# A nanobody against the helical face of FliT

A tryptophan, the bulkiest of side chains, sits near the start of a helix in FliT, a flagellar protein from Pseudomonas. Around it lies a mostly helical surface that mixes nonpolar and charged residues. The binder was a nanobody with three binding loops, CDR1 to CDR3. All structures and binding effects here were computed rather than measured, and may be mistaken.

Target sequence: MTPADDLQRLLDLRVRFEQVLHREAWDDLKAVDSALRELLIDLRRHQPLSKEVLDACRDVQQIHGLALQRCQDECQRLRILMNHSEQPADGPSAYAWVESLR

Starting nanobody: QVQLQESGGGSVQAGGSLRLSCVASGSTSSINIIDWYRQAPGKQRELVAGIFVMGGTDYGDFVKGRFTISRDNAKNTVYLQMDSLKPEDTAVYYCAALDIRNPDNPRRYWGHGTQVTVSS

Numbering runs sequentially along each chain, without an antibody scheme. Each step made substitutions in the baseline, the best nanobody so far, and was compared with it.

## CDR3 and the target's tryptophan

Step 1 put leucine in place of Ile100 and lysine in place of Arg101, both in CDR3. The starting design had no reliable pose, so their contacts were unknown. In summary, this was a predicted improvement, and it became the baseline. Leu100 lay against the target's Trp26 and Leu78, while Lys101 only grazed its Asp27. Leucine plausibly suited that nonpolar patch, though neither substitution was tested alone.

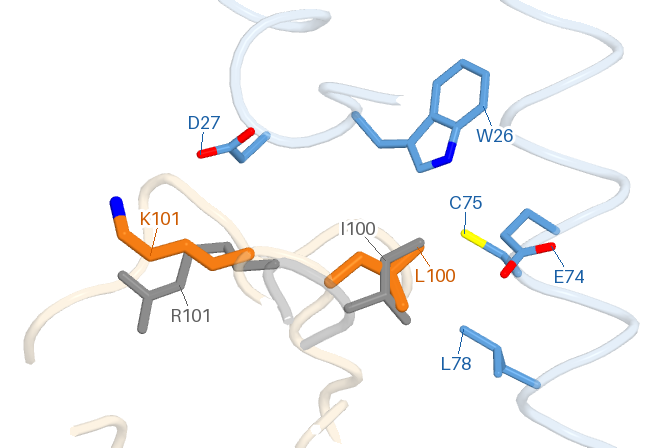
Leu100 and Lys101 near the target's Trp26, Asp27 and Leu78, with old side chains gray, new ones orange and target residues blue. Dashes in these pictures mark polar contacts in a single prediction; the description keeps to bonds found in a majority of the models.

## CDR2 and the helical surface

Step 2 put tyrosine in place of Met54, which touched the target's Leu29, Asp33 and Leu68. This left an equally good binder in the prediction, and the baseline stayed. Tyrosine kept those partners, added the target's Lys30 and hydrogen-bonded to its backbone. Neighboring binder residues lost contacts, perhaps cancelling the gain.

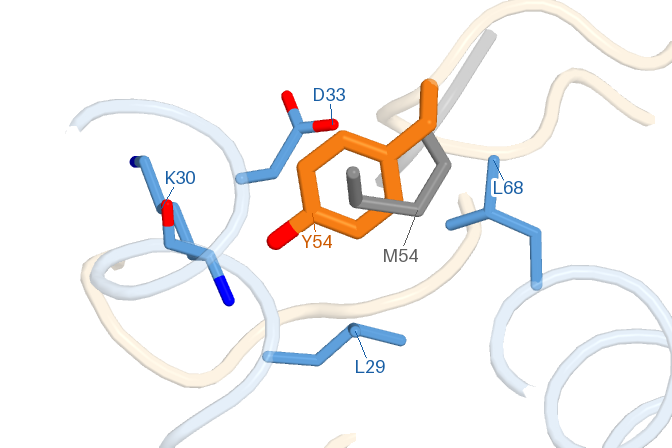
Tyrosine in place of Met54, beside the target's Leu29, Lys30, Asp33 and Leu68.

Step 3 repeated that tyrosine with aspartate in place of Phe52, whose ring rested on the target's Gln72, Cys75 and Gln76. Per the model, binding moved downward. No reliable pose remained. Since tyrosine alone had been neutral, the likely cause was trading a packed ring for a small, charged group.

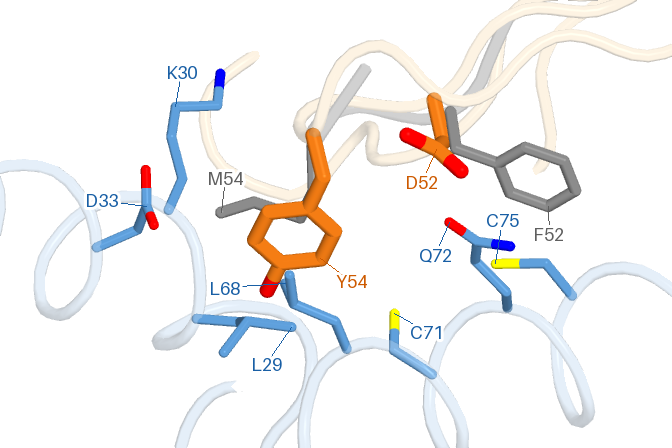
Asp52 and Tyr54 overlaid on the earlier pose, near the target's Leu29, Leu68, Gln72 and Cys75.

## Around the target's Arg79 and Met82

Step 4 put lysine in place of Gly50 in CDR2 and tyrosine in place of Arg107 in CDR3. The old residues just brushed the target's Arg79 and Met82, respectively. The complex was predicted to form far less readily. Its pose became uncertain, possibly because position 50 had little room for a side chain.

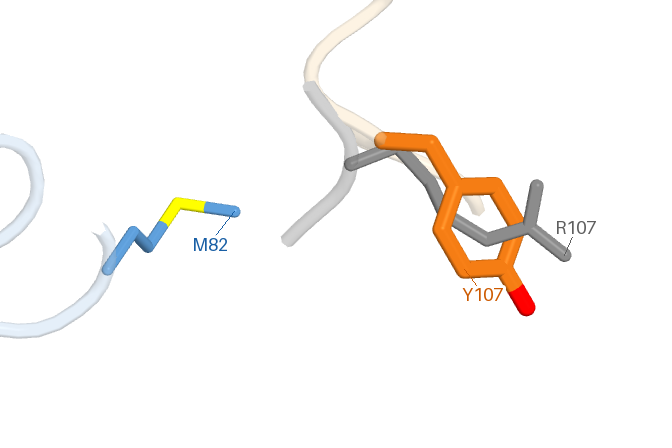
Tyrosine in place of Arg107, overlaid on the earlier pose beside the target's Met82.

Step 5 put asparagine in place of Asp99, which had no stable target contact, and glycine in place of Pro106, which touched the target's Leu78. The computed call was that binding was sharply down. No dependable pose emerged. Glycine may have loosened CDR3, or the aspartate may have supported the loop's shape.

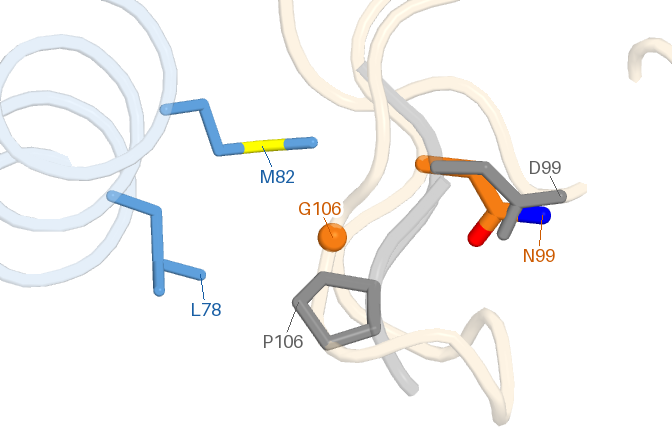
Asn99 and Gly106 overlaid on the earlier pose, with the target's Leu78 and Met82.

Step 6 put asparagine in place of Gly50, beside the target's Arg79, and glutamine in place of Arg108. This CDR3 arginine lay on the target's Met82, hydrogen-bonded to Asn83 and formed a salt bridge with Glu86. The result was a large predicted setback. The model could not place the binder. Neutral glutamine cannot form that bridge, and crowding at position 50 was again possible.

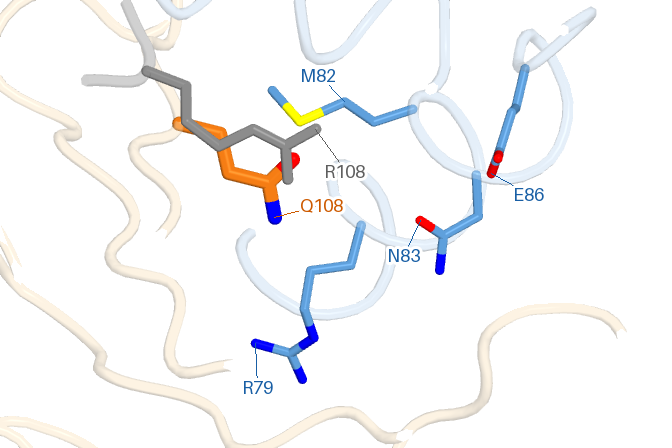
Glutamine in place of Arg108, near the target's Met82, Asn83 and Glu86.

Step 7 put methionine in place of that same Arg108 and glutamine in place of Leu98, which nestled against the target's Cys75, Leu78 and Met82. The pair left a weaker predicted binder. The pose was unresolved. Either mismatch could have contributed: a polar group on a greasy patch, or a nonpolar one facing glutamate.

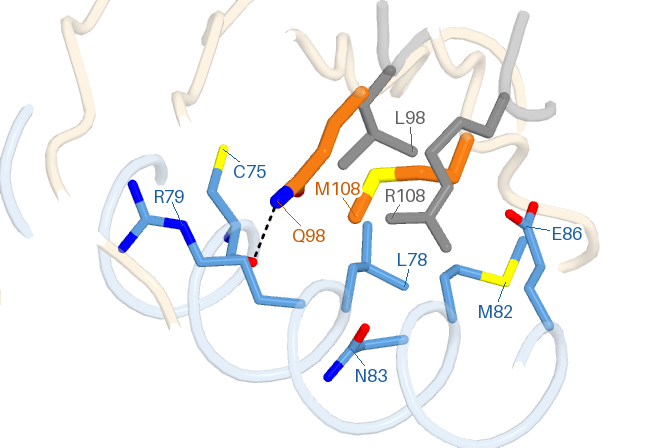
Gln98 and Met108 near the target's Cys75, Leu78, Met82 and Glu86.

## CDR1 and its neighbors

Step 8 put histidine in place of Asp35, the CDR1 salt-bridge partner of the target's Arg79, and tryptophan in place of Phe52, on the target's Gln72, Cys75 and Gln76. Modelled binding moved steeply downward. With no trustworthy pose, the lost charge pair and the larger ring both remained suspects.

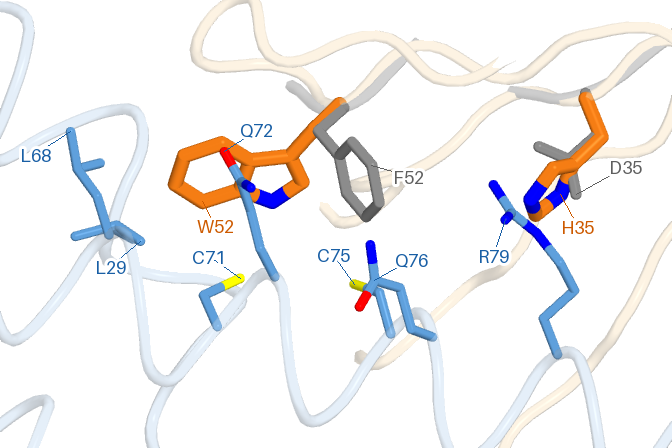
His35 and Trp52 overlaid on the earlier pose, near the target's Gln72, Cys75 and Arg79.

Step 9 put threonine in place of Asp35 and methionine in place of Asn32. The asparagine hydrogen-bonded to the backbone of the target's Trp26 and touched Trp26, Cys71 and Cys75. The complex was expected to form much less readily. Again no pose held, and the two steps had in common the removal of Asp35, suggesting that its charge mattered.

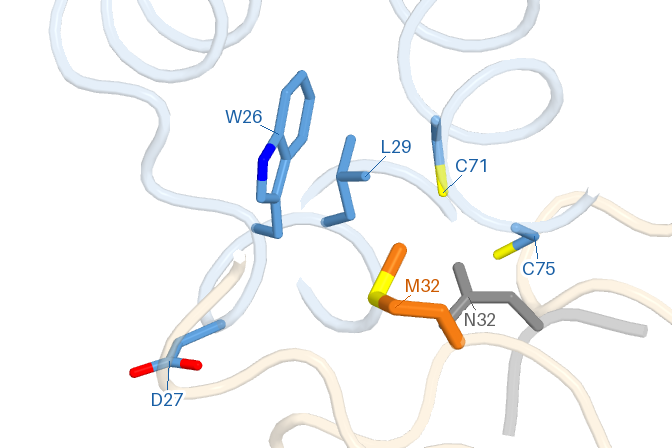
Methionine in place of Asn32, near the target's Trp26, Cys71 and Cys75.

Step 10 revisited those CDR1 and CDR2 contacts with leucine in place of Asn32 and tyrosine in place of Met54. The call for predicted binding was flat, so the baseline stood. Leu32 touched only the target's Trp26 and made no hydrogen bond, while Tyr54 again bonded to the target's Lys30 backbone. The asparagine's bond thus seemed dispensable here.

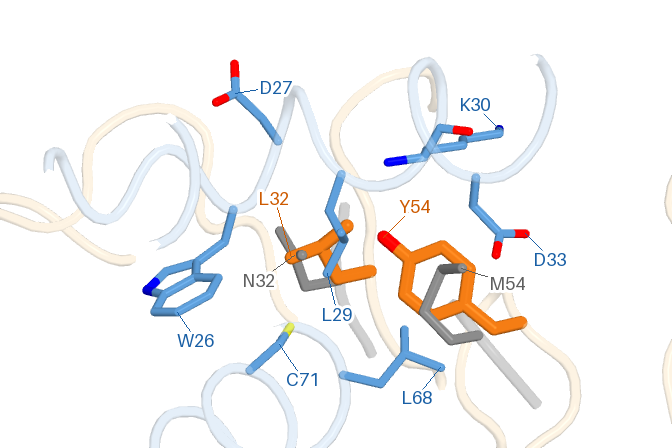
Leu32 and Tyr54 near the target's Trp26, Leu29, Lys30 and Leu68.

## CDR3 and the target's Leu78

Step 11 put valine in place of Leu100, on the target's Trp26 and Leu78, and threonine in place of Arg108, the partner of its Glu86. In summary, the model predicted a setback. No clear pose survived. Both side chains were shorter and may have fallen short of their partners.

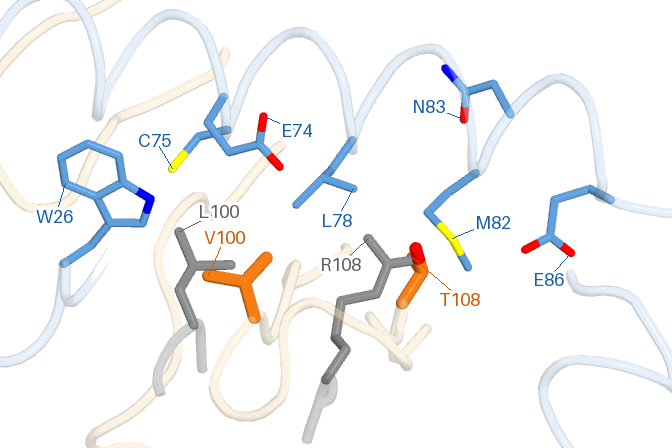
Val100 and Thr108 with the target's Trp26, Leu78, Met82 and Glu86.

Step 12 put alanine in place of Pro106, which touched the target's Leu78. This left the nanobody a weaker binder in the model. Its placement became uncertain, so this particular baseline may have relied on proline's stiffness or packing.

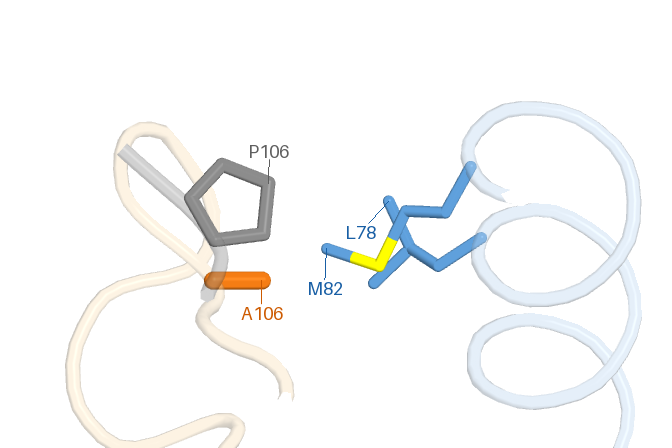
Alanine in place of Pro106, near the target's Leu78 and Met82.

## The loops around the target's cysteines

Step 13 put leucine in place of Ile33, a CDR1 residue resting on the target's Cys75. Per the model, binding moved strongly upward, making this the new baseline. Leu33 kept Cys75 and also reached the target's Arg79. The binder's Pro106 gained the target's Met82, while its Asn32 lost Cys75. Leucine is the same size as isoleucine but branches farther from the backbone, so shape was the likely reason.

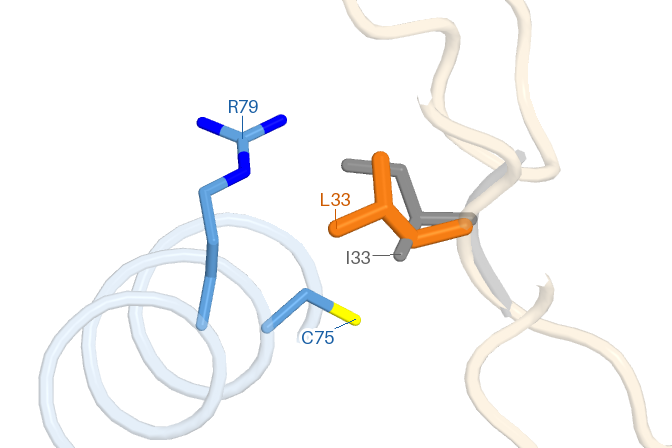
Leucine in place of Ile33, beside the target's Cys75 and Arg79.

Step 14 put glutamine in place of Asn32, which touched and hydrogen-bonded to the target's Trp26, and alanine in place of Pro106, now on its Leu78 and Met82. The complex was predicted to form more readily, and both were carried forward. Gln32 kept the backbone bond and reached the target's Cys71 and Cys75, whereas Ala106 made only slight contact. The binder's Lys101 gained backbone-to-backbone hydrogen bonds with the target's Trp26 and Asp27. Glutamine's extra length may have helped, but alanine's role in this changed setting was not isolated.

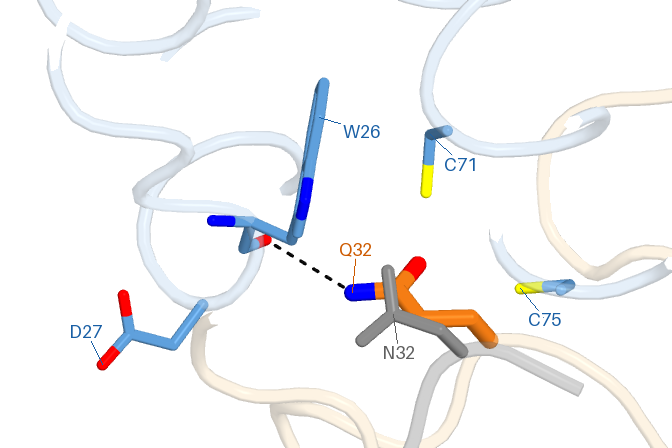
Glutamine in place of Asn32, near the target's Trp26, Cys71 and Cys75.

Step 15 put tyrosine in place of Met54, on the target's Leu29, Lys30, Asp33 and Leu68, and threonine in place of Asp58, a CDR2 residue salt-bridged to its Arg79. The computed call was that binding was up, and this became the baseline. Tyr54 added its bond to the target's Lys30 backbone, and the binder's Phe52 exchanged the target's Gln76 for Leu68 and Cys71. Thr58 only skimmed Arg79, so that bridge appeared expendable. Tyrosine had been neutral earlier, so the gain could have come from threonine, the new surroundings or both.

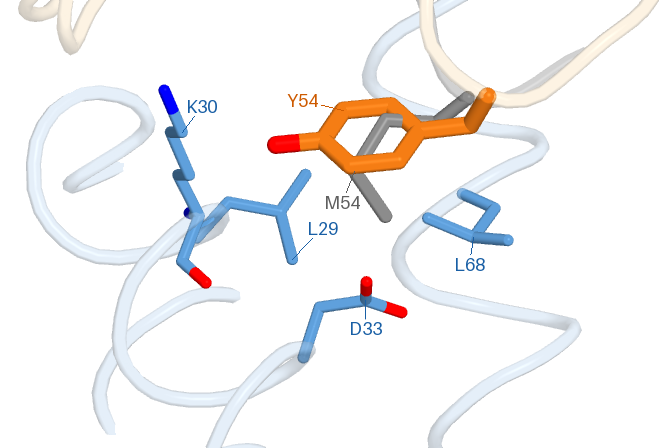
Tyrosine in place of Met54 near the target's Leu29, Lys30, Asp33 and Leu68, with the old binder overlaid on the new pose.

Step 16 put leucine in place of Phe52, now on the target's Leu68, Cys71, Gln72 and Cys75, and lysine in place of Arg108, still paired with its Glu86. This amounted to a large predicted setback. The pose shifted, Leu52 lost the target's Leu68 and Cys71, and Lys108 kept Met82 and Asn83 but lost the salt bridge. Preserving nonpolar character and charge was apparently not enough.

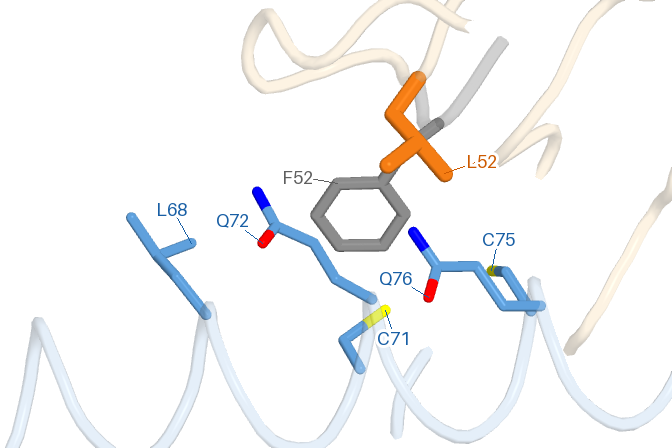
Leucine in place of Phe52, near the target's Leu68, Cys71, Gln72 and Cys75.

## The edges of CDR1 and CDR2

Step 17 put lysine in place of Ser30, a CDR1 residue touching the target's Asp27. It left a much weaker predicted binder. The lysine touched Asp27 without forming a salt bridge, and the binder's Lys101 lost its backbone bonds to the target. The long side chain may have disturbed that neighboring pairing.

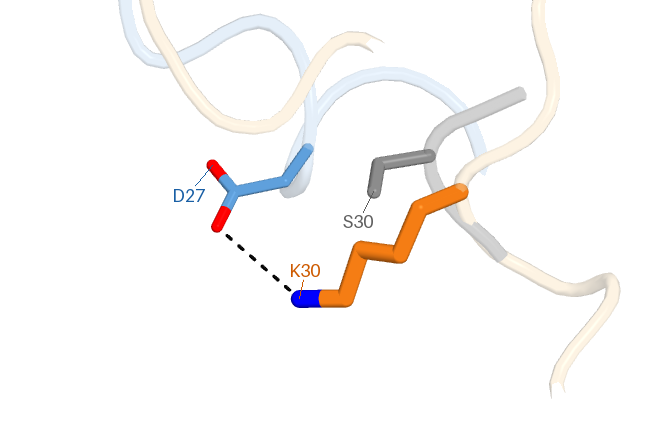
Lysine in place of Ser30, beside the target's Asp27.

Step 18 put tryptophan in place of Phe52, on the target's Leu68, Cys71, Gln72 and Cys75, and alanine in place of Gly56, which grazed its Gln72. Modelled binding moved downward. Ala56 still only grazed Gln72, while both Trp52 and the binder's Leu33 lost the target's Cys75. The larger ring may have fitted poorly, though alanine could have contributed.

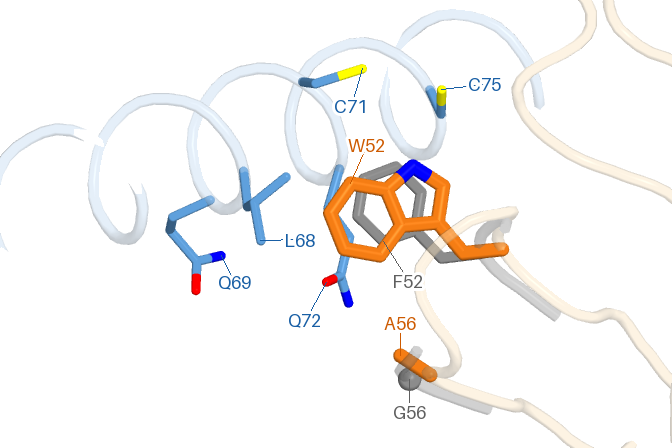
Trp52 and Ala56 near the target's Leu68, Cys71, Gln72 and Cys75.

## What the FliT surface asks for

The best design came from step 15, with a confidently modelled interface and far better predicted binding than the start.

Final nanobody: QVQLQESGGGSVQAGGSLRLSCVASGSTSSIQLIDWYRQAPGKQRELVAGIFVYGGTTYGDFVKGRFTISRDNAKNTVYLQMDSLKPEDTAVYYCAALDLKNPDNARRYWGHGTQVTVSS

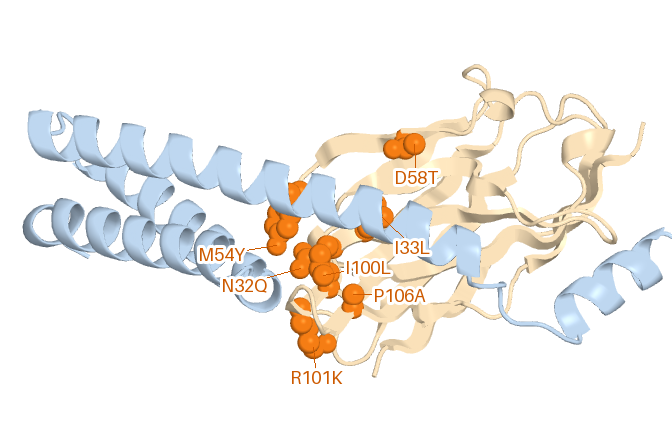
The final complex, with the target pale blue, the binder pale orange and side chains differing from the start as orange spheres.

The predictions favored a closely fitted nonpolar center, with binder leucines at 33, 98 and 100 covering the target's Trp26, Cys75, Leu78 and Met82. Beside them, the favored design had Phe52 over the target's Leu68 and cysteines, and Tyr54 against its Leu29 and Lys30. Polar anchors surrounded this center: the binder's Gln32 and Lys101 bonded to the target's backbone around Trp26, Asp35 paired with the target's Arg79, and Arg108 with its Glu86.

The predictions argued against lysine at binder position 30. They also disfavored replacing the binder's Gly50, Asp35, Phe52 or Arg108, although those were only changed alongside other substitutions. Shape appeared to matter as much as chemical class, and a substitution's predicted value could depend on the rest of the binder.